Interviewer: What surface does this 68-residue minibinder cover on its target, a protein-tyrosine-phosphatase from a Rhodospirillaceae bacterium?

The target sequence is: MIKILFVCTGNICRSPTAHGILRDRLIKTGLATRAVADSAATHAYHVGEPPDKRSIATAKKHGIDISDLRARQVAPADFAEANVIAAMEDKHHRHLLGLCPPGLEGRIRPLMSFVPGSARLNVPDPYSGDDSFDQVFAMITAGVDGLLDHLRQTLLTDAG

The starting binder is: MLGDEDVEEFYAYKAELRRRARAGEITADEAFAGEARGMEERFPPEWVEAWRALYAANPEFFRRAIRR

A model of the two together, with the target as the first chain:
């Protein structure tokens, strides 16, 4: 079972959106028996909370339900269990590197690194209101689809 | 619990231990023991417990990683 972990600061806007998109894609492409999506936060600010209402509403416009998800903080087991840990921004990537056991650092990747030629590697935080939830959703969708393409190439060539 | 300052300090602490191991000043096992001590000082006990369990399961993998 391939495990993909999406990580942002609070696990209420960006990482649960990515989690929901990949979960939906895995079901629709018949890969849910071979790969699983998960998400977590670098910080405990929102542990136990559902996603932000605006993220829920935005995902719903695209047929994605994230309302069942609950925020949690990254735990030590995440580094051993996740095959890919997708960071939304540089600060998430750096935080995860600080917590990471030796030799597992290569599992931590910027989400947007899966989008060839992307001019932006940081997914902006819509919580503070500088970028729209629709813009952030579109960026995350591109990143998740690029990650899924990477997984398909691996699953097809290496049997998972 | 996993505050930015503690994580950033620990990252720098680990980097120095790995530099010393690469330079031959300490062994890879000594560097890992130092990392585990640094975790005990900064983070809840489940962090060092998981770290030690990973090391015990495949010590040569982690020794190579520290020296690389």
């Amino acid at each position: 079972m391939i495990k993909i972990l999406f990580v942002c600061t609070g696990n209420i806007c960006r990482s649960p959106t990515a989690h929901g998109i990949l979960r939906d894609r895995l079901i629709k492409t018949g890969l849910a028996t071979r790969a699983v999506a998960d998400s977590a936060a670098t910080h405990a600010y929102h542990v136990g909370e559902p996603p932000d209402k605006r993220s829920i509403a935005t995902a719903k416009k695209h047929g994605i339900d994230i309302s069942d998800l609950r925020a949690r903080q990254v735990a030590p087991a995440d580094f051993a269990e996740a095959n890919v840990i997708a960071a939304m921004e540089d600060k998430h990537h750096r935080h995860l590197l600080g917590l990471c056991p030796p030799g597992l650092e290569g599992r931590i990747r910027p989400l947007m690194s899966f989008v060839p030629g992307s001019a932006r590697l940081n997914v902006p935080d819509p919580y503070s209101g500088d970028d729209s939830f629709d813009q952030v959703f579109a960026m995350i969708t591109a990143g998740v689809d690029g990650l899924l393409d990477h997984l398909r190439q691996t699953l097809l060539t290496d049997a998972g | 619990m996993l505050g930015d300052e503690d994580v950033e300090e620990f990252y720098a602490y680990k980097a120095e231990l790995r530099r010393r191991a690469r330079a031959g000043e300490i062994t890879a096992d000594e560097a890992f023991a130092g990392e585990a001590r640094g975790m005990e000082e900064r983070f809840p006990p489940e962090w060092v417990e998981a770290w030690r369990a990973l090391y015990a399961a495949n010590p040569e993998f982690f020794r190579r990683a520290i020296r690389r």

Designer: It covers a largely nonpolar patch formed by two target helices and neighbouring loops, including Pro76, Phe79 and the stretch from Leu97 to Leu104. The target's His43, Arg94 and Glu105 offer polar partners. All structures and binding changes here are computed from predicted interfaces, not measured.

Interviewer: What does E35I/W51K/L54Y do to the interaction with the target?

Designer: It is predicted to loosen it greatly. In the parent sequence, meaning the best design so far, binder Trp51 lies across target residues Leu99 to Pro102, binder Leu54 meets target Ala80 and Pro101, and binder Glu35 grazes target Pro102. The candidate cannot be placed reliably. Putting a charge where tryptophan covers nonpolar surface is a plausible cause, though the substitutions cannot be separated.

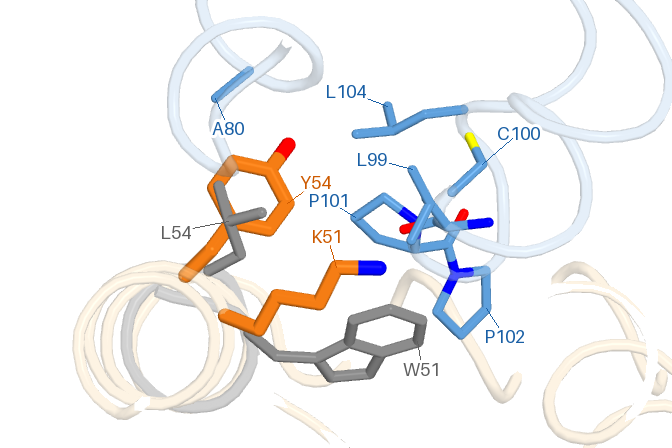
W51K and L54Y overlaid on the parent pose near target Ala80 and Leu99 to Pro102, with old side chains gray, new ones orange and target residues blue. Each close-up shows one of several predicted models, with close polar atoms joined by dashes; a bond that most other predictions lack is treated as absent in the text.

Interviewer: What does F32M do to binding?

Designer: It impairs predicted binding. Binder Phe32 has no lasting target contact, while methionine reaches target Pro102. However, binder Lys14 loses its hydrogen bond to the target's Leu97 backbone, and binder Trp47 leaves target Phe79. The phenylalanine may support the binder's shape from within.

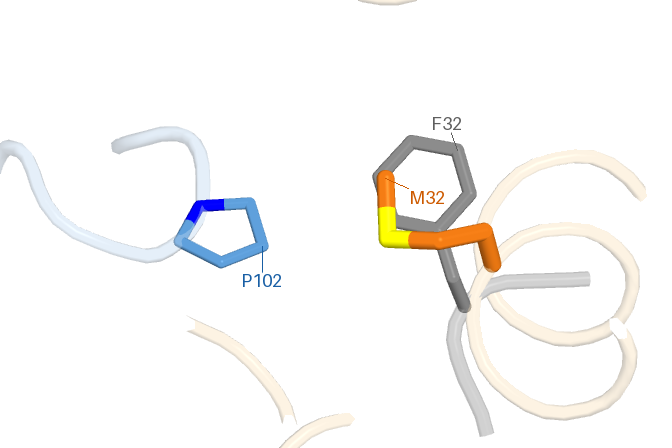
F32M beside target Pro102.

Interviewer: How does Y11K/A23N/F61L stack up against the parent sequence?

Designer: Behind it, by prediction. Binder Tyr11 rests against target Leu97 and Gly98, whereas lysine keeps only Gly98. Binder Phe61 covers target Gly103 and Leu104, which the smaller leucine merely brushes. Binder position 23 stays off the interface. Losing either aromatic ring could explain the decline.

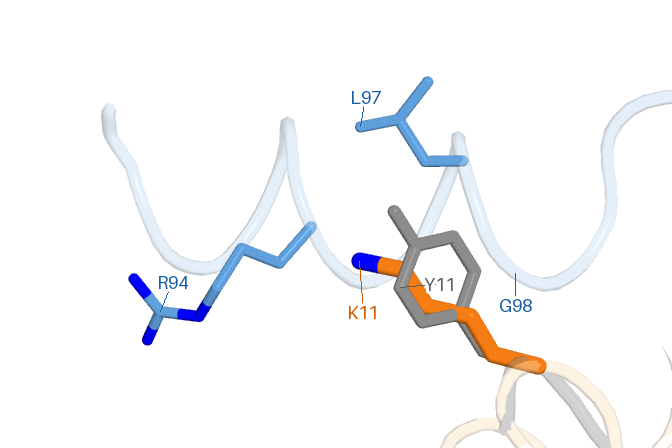
Y11K near target Arg94, Leu97 and Gly98.

Interviewer: A quick check on A50V: gain, loss or wash?

Designer: A predicted wash. Alanine and valine both touch target Pro76 from the binder's third helix, while binder Trp51 slips off target Leu99. The extra bulk seems tolerated without benefit, so the parent sequence stays.

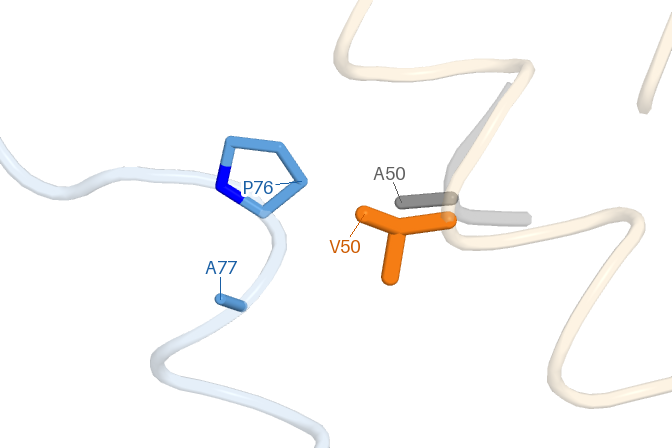
A50V beside target Pro76 and Ala77.

Interviewer: How would R18K/F43H/L54K change engagement with the target?

Designer: It leaves modelled engagement about the same, and is not kept. Lysine at binder position 18 preserves the salt bridge to target Glu105 but gives up target Pro102. Histidine at binder position 43 trades nonpolar contact with target Leu99 for a hydrogen bond to its backbone. Binder Lys54 bonds to the target's Ala80 backbone, but leaves Pro101 and approaches the target's positive Arg107. Gains and costs may cancel.

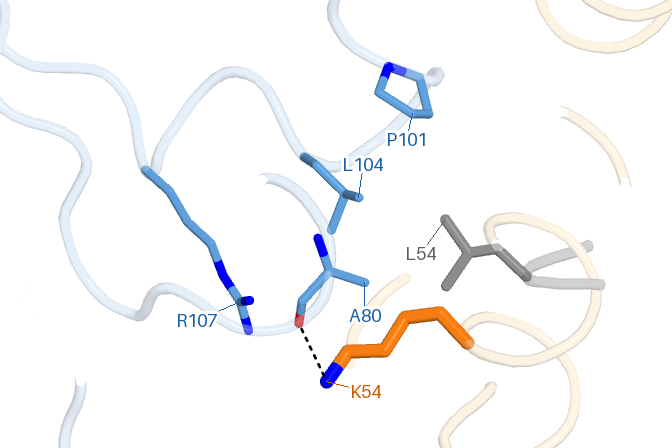
L54K among target Ala80, Pro101, Leu104 and Arg107.

Interviewer: Does K14Y/A50H/A65K hold onto the target as well as before?

Designer: No, it is expected to hold on far less well, and no dependable bound arrangement emerges. In the parent, binder Lys14 donates hydrogen bonds to the target backbone at Leu97, Gly98 and Cys100, which tyrosine is unlikely to reproduce. Larger replacements for binder Ala50 and Ala65 might also crowd their respective target partners, Pro76 and Pro102.

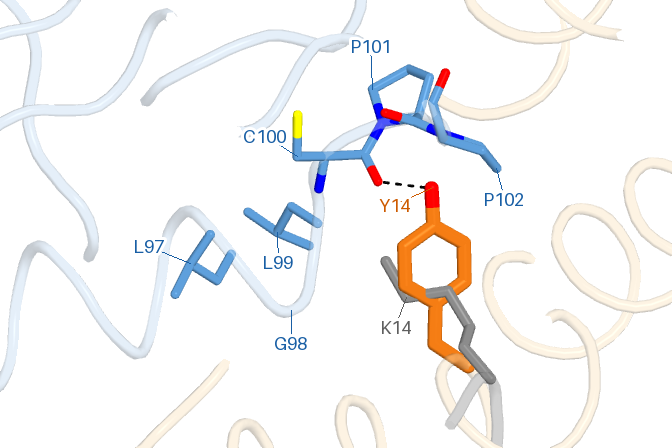
K14Y beside target residues Leu97 to Pro102.

Interviewer: What does V7I do to the interaction?

Designer: It loosens the predicted interaction. From the binder's first helix, valine and isoleucine both meet target His95, Gly98 and Leu99, so the contacts do not explain the result. Perhaps the site has little room for another carbon.

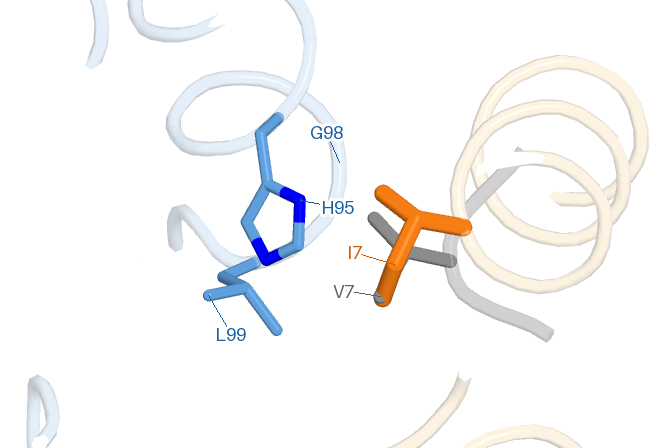
V7I against target His95, Gly98 and Leu99.

Interviewer: How does W47Y affect binding?

Designer: It impairs computed binding. Binder Trp47 spans target Ala75, Pro76, Phe79 and Leu99, but tyrosine reaches only Ala75 and Pro76. Among other shifts, binder Asp4 loses its hydrogen bond to target His43. Tryptophan's broad double ring appears better suited to bridging the two target helices.

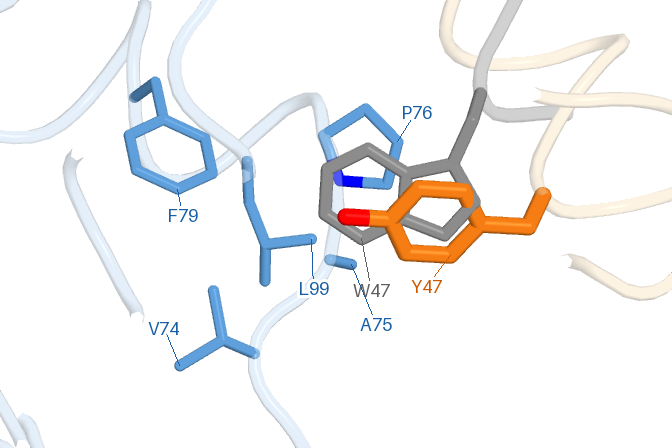
W47Y near target Ala75, Pro76, Phe79 and Leu99.

Interviewer: Where does Y11R/Y13K/A50V stand against the parent sequence?

Designer: Ahead of it in predicted binding, so it becomes the parent sequence. Binder Arg11 keeps target Gly98, loses Leu97 and sits near the like-charged target Arg94. Binder position 13 remains off the interface, Val50 still meets target Pro76, and binder Met1 gains a backbone hydrogen bond to target Gln73. These contacts do not clearly explain the gain, and A50V alone is neutral, so the credit stays with the combination.

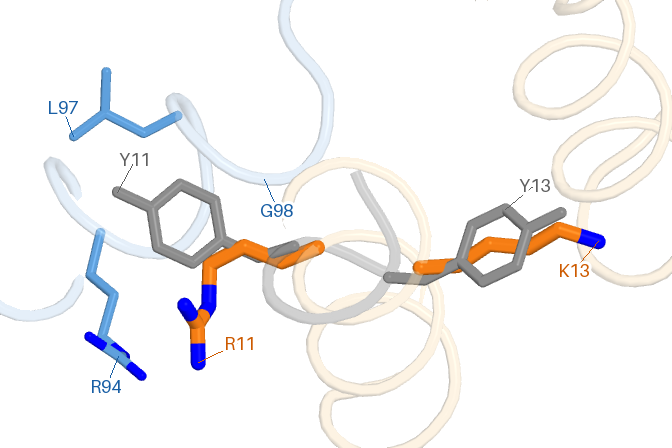
Y11R and Y13K, with target Arg94, Leu97 and Gly98.

Interviewer: Is E8D/W51V a gain, a loss or a wash?

Designer: A large predicted loss. Binder Glu8 forms a salt bridge with target Arg94, which the shorter aspartate does not keep. Binder Trp51 covers target Cys100 and Pro101, while valine retains only Pro101. Both substitutions shorten a side chain's reach, and either could be costly.

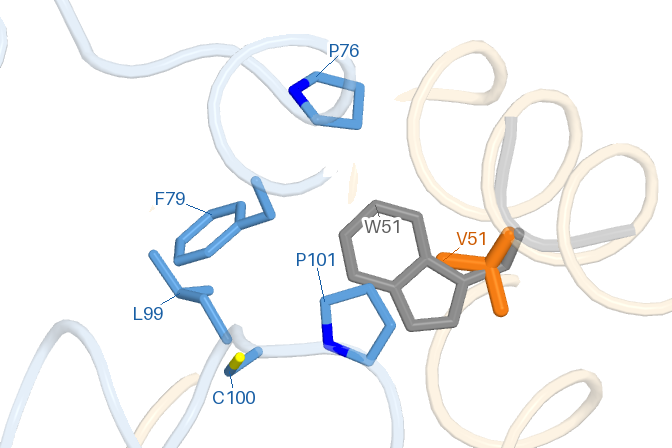
W51V near target Pro76, Phe79 and Leu99 to Pro101.

Interviewer: How would M1F/V7D/E46D alter engagement?

Designer: It sharply weakens modelled engagement, leaving no trustworthy placement. In the parent, binder Met1 bonds through its backbone to target Gln73, binder Glu46 leans on target Pro76, and binder Val7 nestles among target His95, Gly98 and Leu99. I suspect Asp7 most, because burying a carboxylate strips away its water, but the candidate does not isolate it.

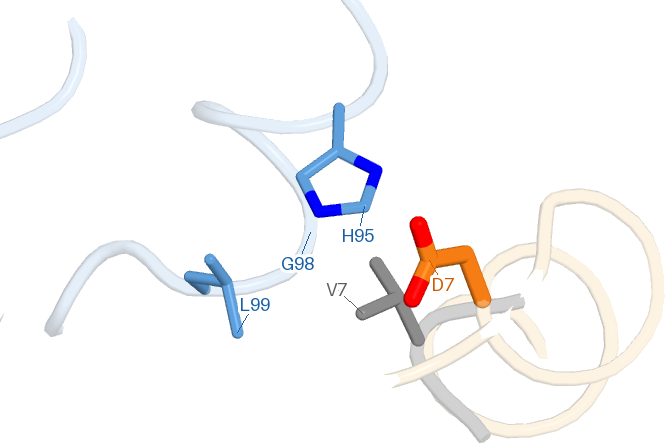
V7D overlaid on the parent pose beside target His95, Gly98 and Leu99.

Interviewer: With E35M, does the binder hold on as well as before?

Designer: Yes, and the prediction is even better, so E35M joins the parent sequence. Glutamate in the binder's second helix only skims target Pro102, whereas methionine settles against it. A flexible, uncharged side chain probably suits proline's nonpolar ring. The gain comes despite binder Met1 and Leu2 losing their target contacts.

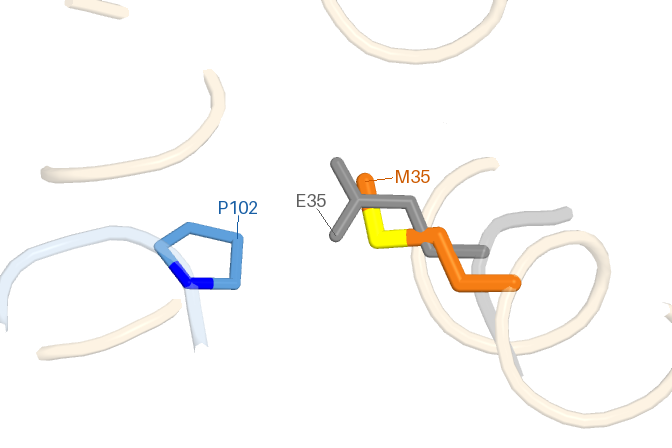
E35M beside target Pro102.

Interviewer: What happens to the interaction with D4G/F43N?

Designer: It loosens greatly in the prediction. Glycine removes binder Asp4's hydrogen bond to target His43, and asparagine hardly reaches target Leu99, which binder Phe43 covers. Binder Val7 also loses target Gly98 and Leu99. New contacts elsewhere apparently cannot compensate, and glycine may destabilize the start of the helix.

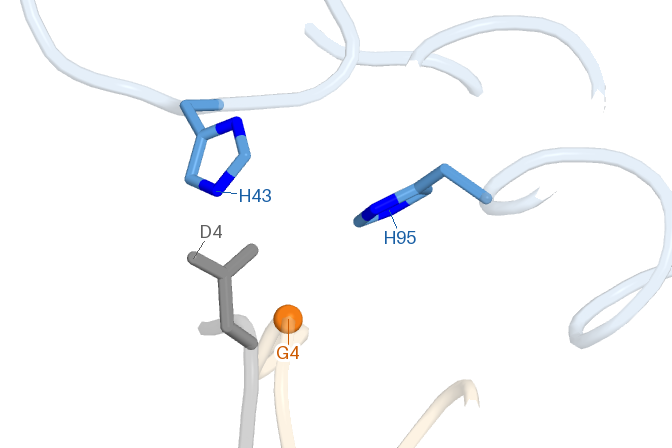
D4G near target His43 and His95.

Interviewer: What does E46Y/V50L do to binding?

Designer: It is expected to impair it. Binder position 46 touches target Pro76 before and after, and position 50 keeps target Pro76 and Ala77. The contacts offer no explanation, though the larger side chains find no new partners.

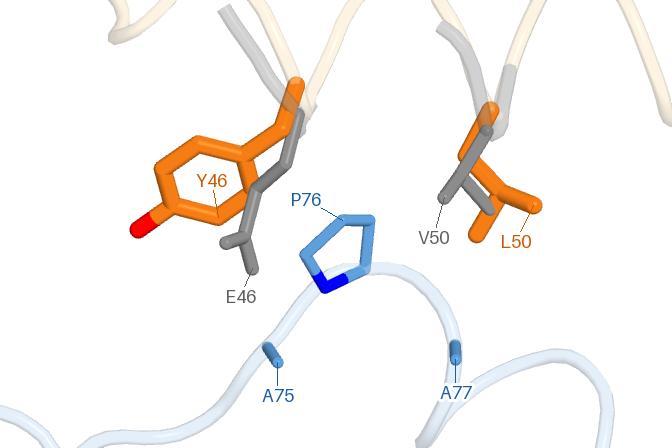
V50L and E46Y beside target Ala75, Pro76 and Ala77.

Interviewer: How does F43Y/E46Y/I66F compare with the parent sequence?

Designer: Far behind it in computed binding. Binder Tyr43 keeps target Leu99 and adds a hydrogen bond to the target's Gly98 backbone. Binder Tyr46 stays on target Pro76, and Phe66 on target Pro102, which gains binder Phe62 but loses Ala65. Crowding is possible, but the cause is unclear. An added hydrogen bond does not guarantee improvement.

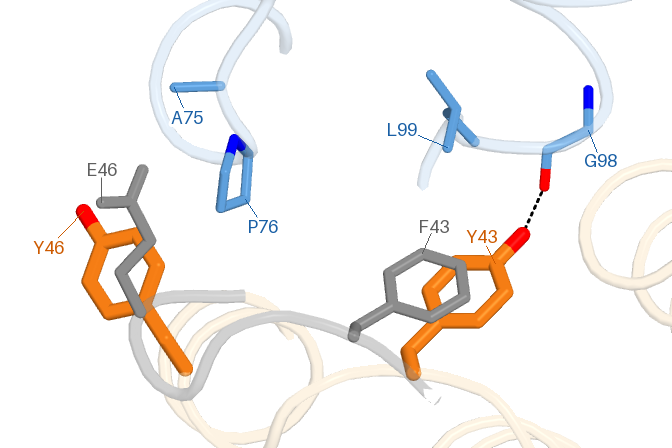
F43Y and E46Y near target Ala75, Pro76, Gly98 and Leu99.

Interviewer: And R11E/W51L: gain, loss or wash?

Designer: A predicted loss. In the current parent, binder Arg11 hydrogen-bonds to the backbone of target Arg94, while glutamate keeps only the contact with target Gly98. Binder Trp51 spans target Cys100 to Pro102, while leucine meets only Pro101. This again suggests that tryptophan's breadth matters, although the lost hydrogen bond may contribute.

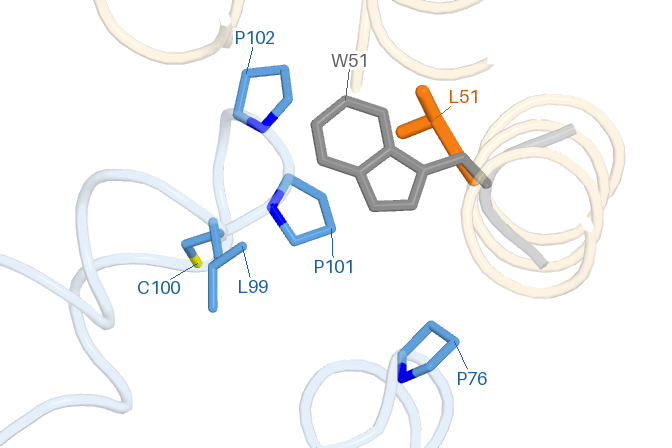
W51L near target Pro76 and Leu99 to Pro102.

Interviewer: What would F10W/V50L/F62L do to engagement?

Designer: It greatly weakens predicted engagement. Binder Trp10 turns a glancing contact with target Gly98 into a close one, hydrogen-bonding to its backbone. Binder Leu50 keeps target Pro76 and swaps Ala77 for Pro101, while binder position 62 remains marginal. Meanwhile, binder Val7 loses target Gly98 and Leu99, and binder Met35 leaves target Pro102. The new bulk may displace useful contacts.

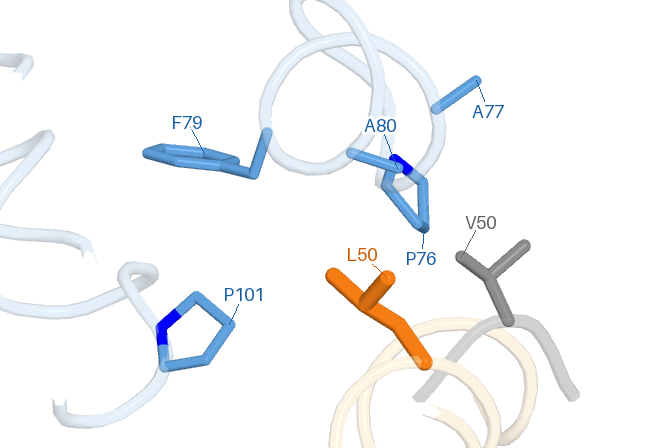
V50L among target Pro76, Ala77, Phe79, Ala80 and Pro101.

Interviewer: Does G3P/R68Q hold the target as well as the parent sequence does?

Designer: Yes, and better by prediction, so both substitutions are kept. Neither binder position has a persistent target contact before or after. However, binder Met1 regains its backbone hydrogen bond to target Gln73, and binder Leu2 returns to target Gln73 and Leu99. Proline may stiffen the binder's opening loop, although R68Q could also contribute.

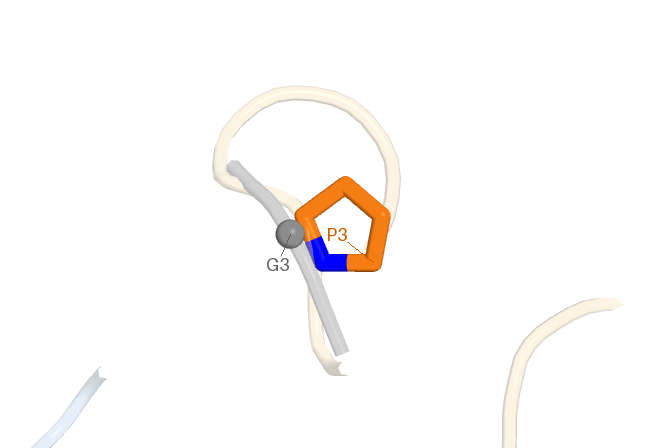
G3P in the binder, with no target residue close enough to be drawn.

Interviewer: Which design comes out best overall?

Designer: The one carrying G3P/Y11R/Y13K/E35M/A50V/R68Q. Its predicted binding is far better than that of the starting binder, and its interface is modelled with confidence.

Its sequence is: MLPDEDVEEFRAKKAELRRRARAGEITADEAFAGMARGMEERFPPEWVEVWRALYAANPEFFRRAIRQ

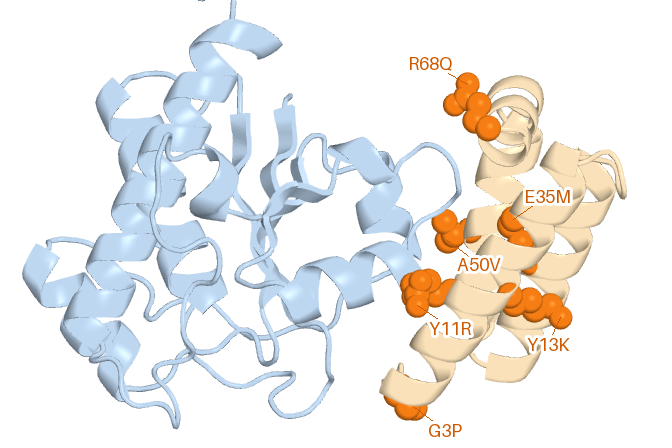
The final complex, with the target pale blue, the binder pale orange and side chains that differ from the start as orange spheres.

Interviewer: What does this target want from a binder?

Designer: The predictions favor broad nonpolar coverage of the target's Pro76, Phe79 and Leu99 to Leu104. On the binder, that means tryptophan at 47, compact valine at 7 and methionine at 35, each supported by a single-substitution comparison. Binder Phe32 is also worth keeping, possibly as internal support. Evidence from combined substitutions points to keeping binder Trp51 and Phe61, with phenylalanine or perhaps histidine at 43.

Around that core, they favor polar side chains that reach their partners: binder Asp4 to target His43 and His95, binder Glu8 to target Arg94, binder Lys14 to the target backbone around Gly98, and a positive binder residue at 18 to target Glu105. Binder Pro3 and Arg11 belong to favorable combinations, without individual proof.

They disfavor candidates that put charge at binder positions 7 or 51, shrink the interface tryptophans, or go larger than valine at 50. A new contact deserves caution whenever established ones disappear with it.